Biochemist: A tyrosine sits in a loop beside the strands of this site, on an AsnC/Lrp ligand binding domain-containing protein from Candidatus Verstraetearchaeota. The target sequence is: MVFTAYVLGVCQIGKEREVLEKCLGIKGVVEGTVVFGEYDIIVKIQTTDVKELSKRVEEIRRIEGLLRSATLISI

The starting minibinder is: SEYKLFLRSEDGRYYLVIVYRDENGRLKAAEFPVGEEFAQKVKEYVENEENSDLNALLDELIELADSERLKELLKKVKESGKVKVHVVQ

Structure prediction before any mutation:
């Protein structure tokens, strides 16, 4: 069974690509891009275990340069 | 194209987030403030999804939407036939 989440993030100005690259290096992050509007990035996470999903989201939240985020779980 | 709709709340205000792919396959998101009636319709749908009509929900949401951008995007969502709706906890 696959658990999916999206993290929408607001980044420190000028750090969007750096934060995105760090996200993409986390296990379970399957894609991500820079967006425009209220958020600067979106990343998609997929795991086979809901506890792993939570762990990966928390790893993303700790990335330096990510100022705030919203987590959208799609089960 | 598949569309995913997420109702979320923050500080007593409701927002609809639509996650989708553009014509080049790139992941996109749009966030819209929505009213309480809009939010309640989404919650009711999700709470009883097996007995609910997605097209009827989308028609109601289009009517309730306050912005033309949201109305236009919801029309595309309805036309897609590939929609999942969630309430964020």
């Amino acid at each position: 069974m696959v658990f999916t989440a999206y993290v929408l993030g607001v980044c420190q100005i000028g750090k969007e690509r750096e934060v995105l690259e760090k996200c993409l290096g986390i296990k379970g992050v399957v894609e991500g891009t820079v967006v425009f509007g209220e958020y600067d990035i979106i990343v998609k996470i997929q795991t086979t275990d809901v506890k792993e999903l939570s762990k990966r989201v928390e790893e993303i939240r700790r990335i330096e340069g990510l100022l705030r985020s919203a987590t959208l779980i799609s089960i | 194209s598949e569309y995913k709709l997420f109702l979320r709340s923050e500080d007593g205000r409701y927002y609809l987030v639509i996650v989708y792919r553009d014509e080049n396959g790139r992941l996109k998101a749009a966030e819209f403030p929505v009213g309480e009636e809009f939010a309640q319709k989404v919650k009711e749908y999700v709470e009883n999804e097996e007995n609910s009509d997605l097209n009827a929900l989308l028609d109601e949401l289009i009517e309730l939407a306050d912005s033309e951008r949201l109305k236009e995007l919801l029309k595309k969502v309805k036309e897609s036939g590939k929609v999942k709706v969630h309430v964020v906890q």

Structural biologist: That is the target's Tyr39. All the structures and outcomes here are model predictions, untested by experiment.

Biochemist: What does Phe6Leu + Arg8Lys + His86Glu do in the binder?

Structural biologist: Phe6 rests on the target's Tyr6, Leu72 and Ser74, Arg8 hydrogen-bonds to Tyr39, and His86 to Ser74. Computed binding goes down sharply. The mutant has no reliable placement, so I cannot single out a cause.

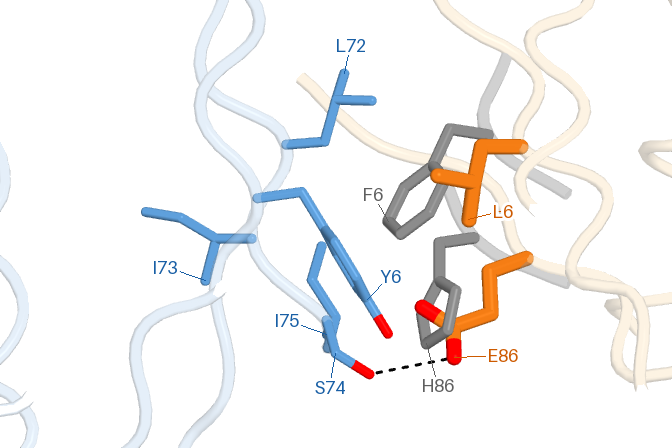
Phe6Leu and His86Glu near the target's Tyr6, Leu72 and Ser74, with old side chains gray, new ones orange and target residues blue. These views use one predicted model apiece and draw its polar contacts as dashes; the text follows the consensus of the predictions, so the two can differ.

Biochemist: And Glu31Leu?

Structural biologist: The binder's Glu31 hydrogen-bonds to the target's Tyr39, close to the like charge of Glu38. Computed binding goes far down. Leucine still touches Tyr39 but cannot hydrogen-bond, suggesting that this spot prefers a polar group.

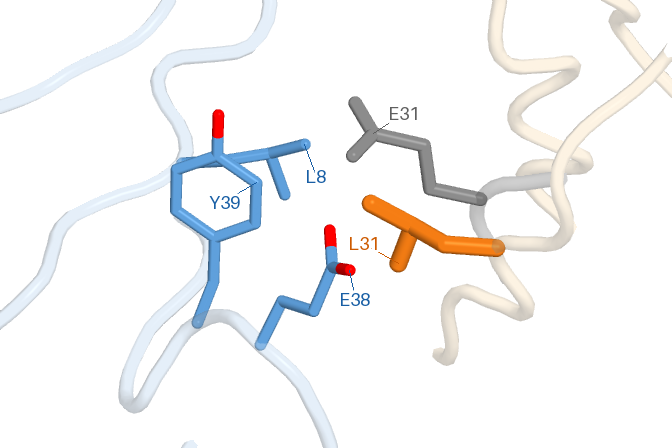
Glu31Leu with the target's Leu8, Glu38 and Tyr39.

Biochemist: What about Phe6Tyr + Arg21Met?

Structural biologist: Phe6 has the packing I described, and Arg21 forms a salt bridge with the target's Glu31, near Lys44. Down goes computed binding, by a lot. The docking is uncertain, though methionine may lack the polarity those charged neighbours need.

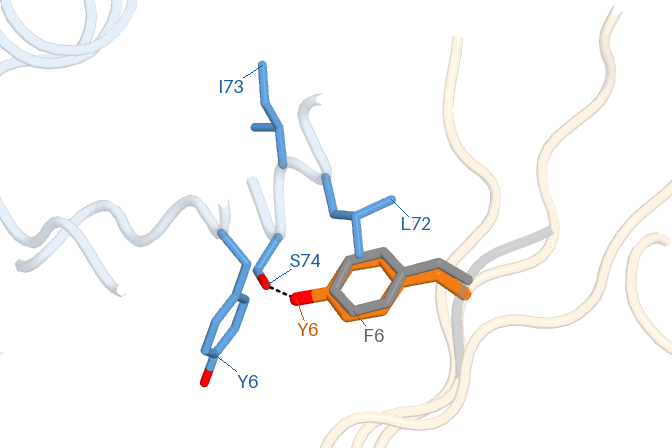
Phe6Tyr with the target's Tyr6, Leu72, Ile73 and Ser74.

Biochemist: How does Lys4Glu + Arg8Phe + Leu27Tyr fare?

Structural biologist: Lys4 hydrogen-bonds to the target's Tyr6, and Arg8 to Tyr39, while Leu27 lies against the target's Tyr6, Glu31 and Ile42. Computed binding goes down steeply. No dependable complex emerges, leaving the three effects unresolved.

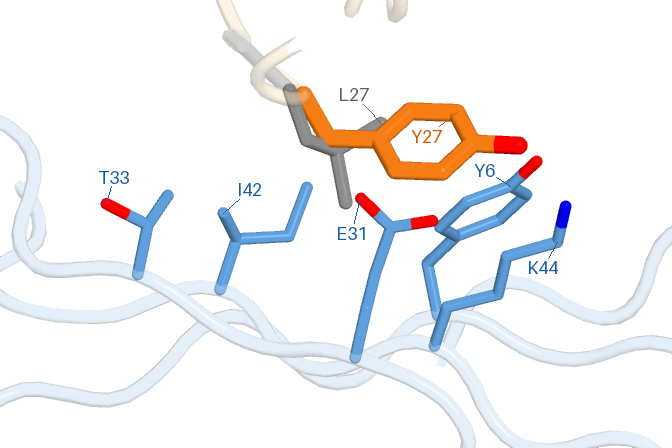
Leu27Tyr, overlaid on the parent's pose, with the target's Tyr6, Glu31 and Ile42.

Biochemist: And Arg21Tyr + Lys28Arg?

Structural biologist: Arg21 sits between the target's attracting Glu31 and repelling Lys44, and Lys28 only grazes Ile42. Computed binding goes up, making this mutant the parent sequence. Tyr21 hydrogen-bonds to both charged residues, and Arg28 to the backbone of Val34. A neutral hydroxyl that can both donate and accept plausibly suits mixed charges, but either replacement could bring the gain.

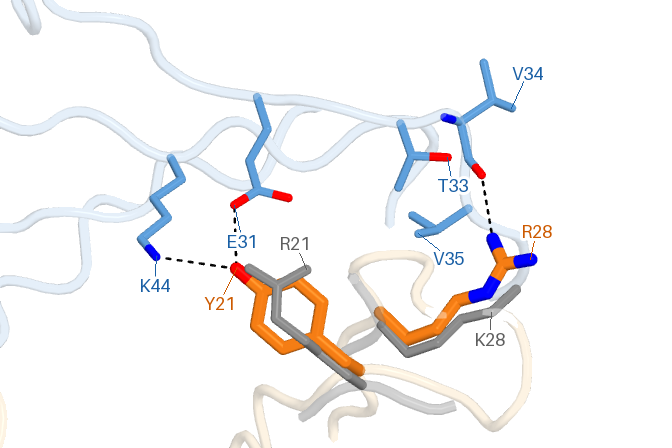
Arg21Tyr and Lys28Arg with the target's Glu31, Val34 and Lys44.

Biochemist: What happens with Ala29Tyr?

Structural biologist: Ala29 touches just the target's Leu8. With tyrosine, computed binding goes up, and the parent sequence adopts it. The ring meets Leu8, Val35 and Tyr39, while the hydroxyl bonds to the backbone of Phe36, Glu38 and Tyr39. Filling and anchoring that loop apparently outweighs the loss of the hydrogen bond and packing between the binder's Glu31 and Tyr39.

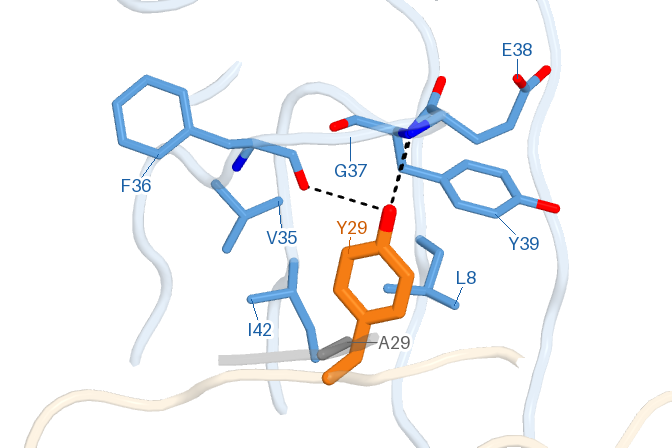
Ala29Tyr with the target's Leu8 and the loop from Val35 to Tyr39.

Biochemist: What of Ser52His + Lys75Arg + Val88Asn?

Structural biologist: Ser52 and Lys75 make no lasting contact, and Val88 brushes the target's Thr71 and Leu72. Computed binding stays about level, so the parent sequence stands. His52 and Arg75 also stay clear of the target. Asn88 touches Leu72 and hydrogen-bonds to the Ile73 backbone, without evident benefit here.

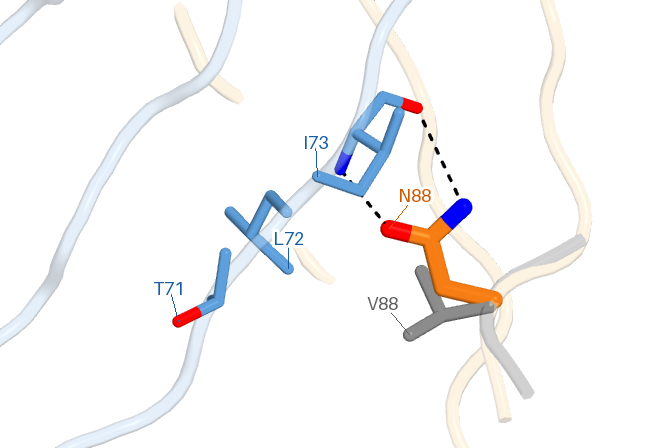
Val88Asn with the target's Thr71, Leu72 and Ile73.

Biochemist: And Phe6Tyr + Glu31Gln + Val88Asn?

Structural biologist: Phe6 lies on the target's Tyr6, Leu72 and Ser74, the binder's Glu31 now hardly reaches Tyr39, and Val88 skims Thr71 and Leu72. Computed binding goes up, and all three enter the parent sequence. The new tyrosine trades Ser74 for Ile73, Gln31 hydrogen-bonds to Glu38, and Asn88 to the backbone of Thr71 and Ile73. The binder's Gln89 gains a backbone-to-backbone bond with Ile73, though Lys4 leaves Ser74. Removing a charge near Glu38 and securing the Ile73 backbone may both help, but the credit cannot be divided.

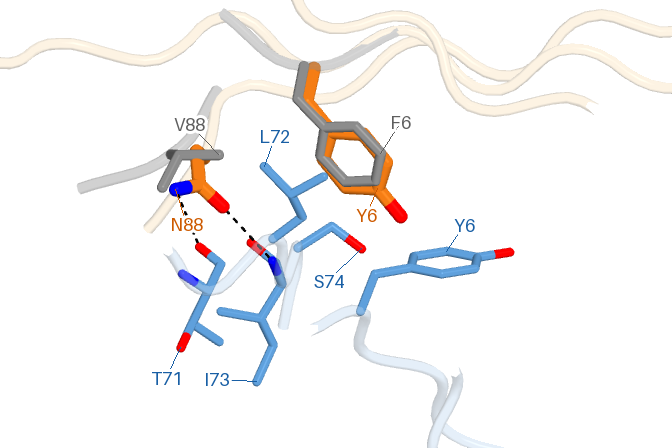
Phe6Tyr and Val88Asn with the target's Tyr6 and Thr71 to Ser74.

Biochemist: What does Asn88Tyr do?

Structural biologist: Asn88 holds the target's backbone at Thr71 and Ile73 and touches Leu72. There is a large move down in computed binding. Tyr88 merely leans on Thr71 and Ile73, and Gln89 loses its backbone bond, although the binder's Tyr6 gains a bond to Ser74. A small amide probably fits this backbone better than a ring.

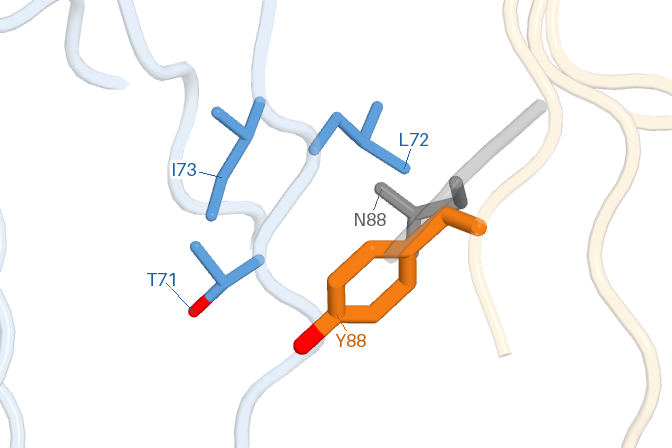
Asn88Tyr with the target's Thr71, Leu72 and Ile73.

Biochemist: And the binder's Tyr6His?

Structural biologist: That tyrosine covers the target's Tyr6, Leu72 and Ile73. Computed binding goes down. Histidine touches Leu72, Ile73 and Ser74 but misses the target's Tyr6, and the Asn88 bond to Thr71 and the Gln89 bond to Ile73 disappear. The smaller, more polar ring seems to span this patch less well.

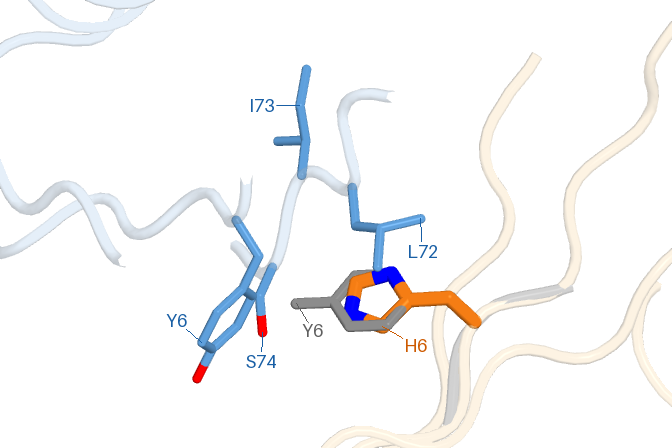
Tyr6His with the target's Tyr6, Leu72, Ile73 and Ser74.

Biochemist: How about Tyr29Met + His86Tyr?

Structural biologist: Tyr29 anchors the target's Tyr39 loop, and His86 hydrogen-bonds to Ser74. This pair sends computed binding far down. Met29 touches only Leu8 and Ile42, Tyr86 meets Ser74 without bonding, and the binder's Tyr6 and Gln89 lose hold of Ile73. Lost hydrogen bonds at either site could be responsible.

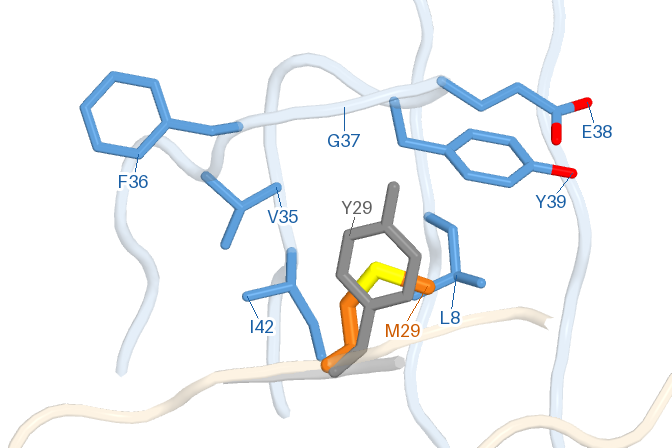
Tyr29Met with the target's Leu8, Ile42 and the Val35 to Tyr39 loop.

Biochemist: And Tyr29Asn?

Structural biologist: Tyr29 combines packing on the target's Leu8, Val35 and Tyr39 with backbone hydrogen bonds. Computed binding goes down heavily, and the binder's position becomes uncertain. Asparagine is polar, but presumably too short to fill the space and reach the loop.

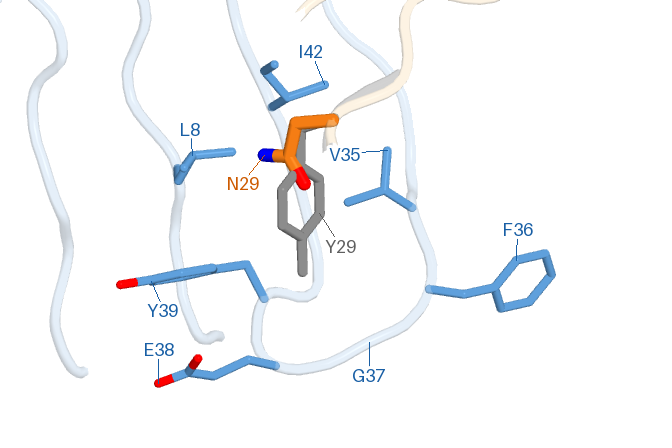
Tyr29Asn, overlaid on the parent's pose, with the target's Leu8 and the Val35 to Tyr39 loop.

Biochemist: What about Tyr6Phe + Leu27Phe?

Structural biologist: Both binder residues touch the target's Tyr6, with the tyrosine also on Leu72 and Ile73, and Leu27 on Glu31 and Ile42. Computed binding goes a long way down. Phe27 adds Gly32, Thr33, Val43 and Lys44 to its neighbours, Phe6 swaps Ile73 for Ser74, and Gln89's backbone bond goes. More contact need not mean a better fit: the bulkier Phe27 may shift the binder, or the missing hydroxyl may matter.

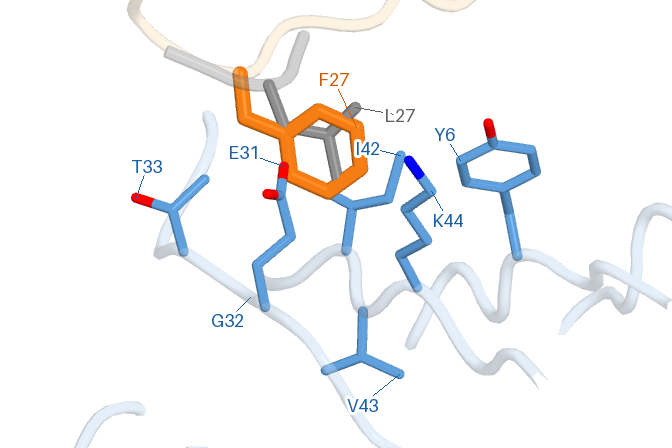
Leu27Phe with the target's Tyr6, Glu31 to Thr33, and Ile42 to Lys44.

Biochemist: And Lys4Leu + Tyr29Phe?

Structural biologist: Lys4 packs against and hydrogen-bonds to the target's Tyr6, while Tyr29 bonds to the loop backbone. For this mutant, computed binding goes down greatly. Both new side chains still pack, but neither can hydrogen-bond. His86 also leaves Ser74, and the binder's Tyr6 parts from the target's Tyr6. Packing alone seems insufficient at one or both positions.

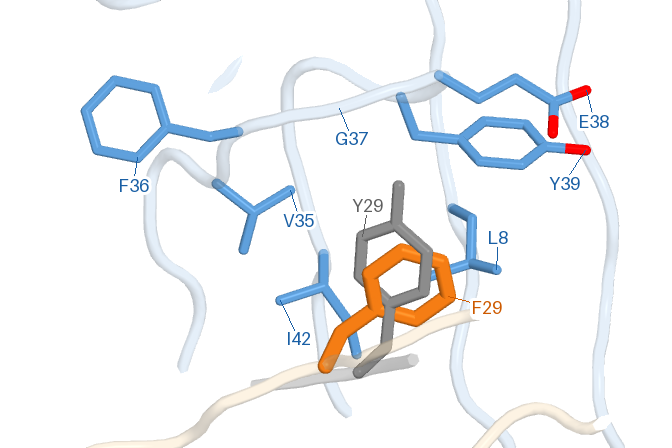
Tyr29Phe with the target's Leu8, Ile42 and the Val35 to Tyr39 loop.

Biochemist: What does Lys4Ala + Tyr6Met give?

Structural biologist: Both of these binder residues rest on the target's Tyr6, the tyrosine extending to Leu72 and Ile73. Computed binding goes down by a wide margin. Ala4 scarcely reaches the target, Met6 exchanges Ile73 for Ser74, and the Asn88 bond to Thr71 and the Gln89 bond to Ile73 vanish. Weaker support around the target's Tyr6 may loosen the binder's tail.

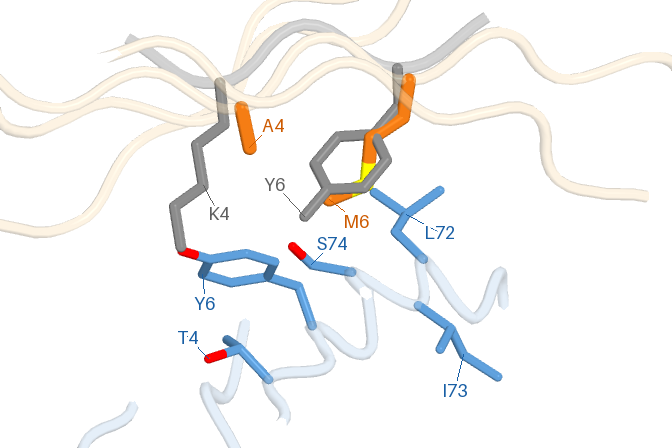
Tyr6Met and Lys4Ala with the target's Thr4, Tyr6 and Leu72 to Ser74.

Biochemist: And Tyr6Asp + Gln31Glu?

Structural biologist: The binder's Tyr6 spans the target's Tyr6, Leu72 and Ile73, and Gln31 hydrogen-bonds to Glu38. The pair takes computed binding steeply down. Asp6 retains only Leu72, the restored glutamate faces Glu38's like charge, and Lys4 and His86 lose their hydrogen bonds. A charge on a greasy patch and repulsion at the loop are both plausible costs.

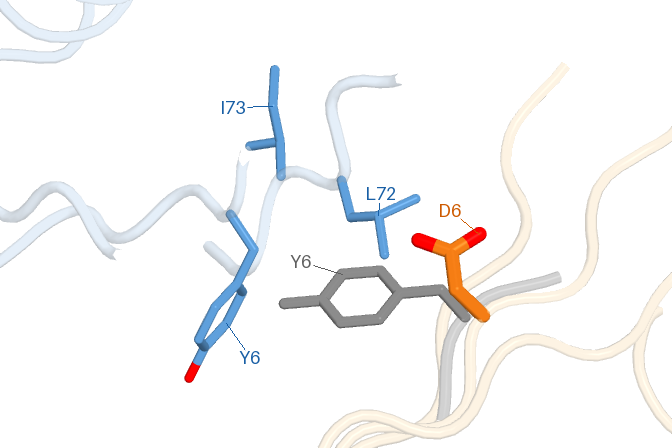
Tyr6Asp with the target's Tyr6, Leu72 and Ile73.

Biochemist: Which design comes out best overall?

Structural biologist: The parent sequence carrying Phe6Tyr + Arg21Tyr + Lys28Arg + Ala29Tyr + Glu31Gln + Val88Asn. Its computed binding is far up on the start, with a confidently predicted interface: SEYKLYLRSEDGRYYLVIVYYDENGRLRYAQFPVGEEFAQKVKEYVENEENSDLNALLDELIELADSERLKELLKKVKESGKVKVHVNQ

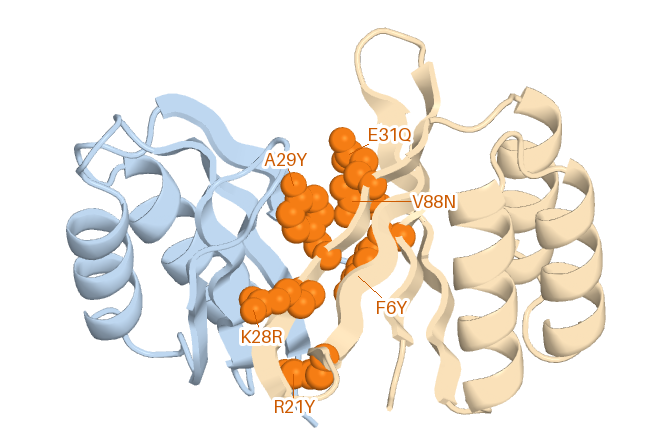
The final complex, with the target pale blue, the binder pale orange and the changed side chains as orange spheres.

Biochemist: So what does this target want from a binder?

Structural biologist: The predictions favor side chains that both pack and hydrogen-bond. The clearest cases are binder Tyr29, reaching from the target's Leu8 into the Tyr39 loop, and Asn88, against the Thr71 and Ile73 backbone. They also favor tyrosine at binder position 6, over the target's Tyr6, Leu72 and Ile73.

With less certainty, since these changed in groups, they favor neutral polar residues facing the target's charges: Tyr21 by Glu31 and Lys44, and Gln31 by Glu38. Binder Lys4 and His86 supply hydrogen bonds to the target's Tyr6 and Ser74, while Val17, Val19 and Leu27 provide compact hydrophobic packing.

In the binder, the predictions argue against shortening positions 6 or 29, a bulky ring at 88 and leucine at 31. More tentatively, they disfavor rings at 27, a negative charge at 31, and giving up hydrogen bonds for packing alone.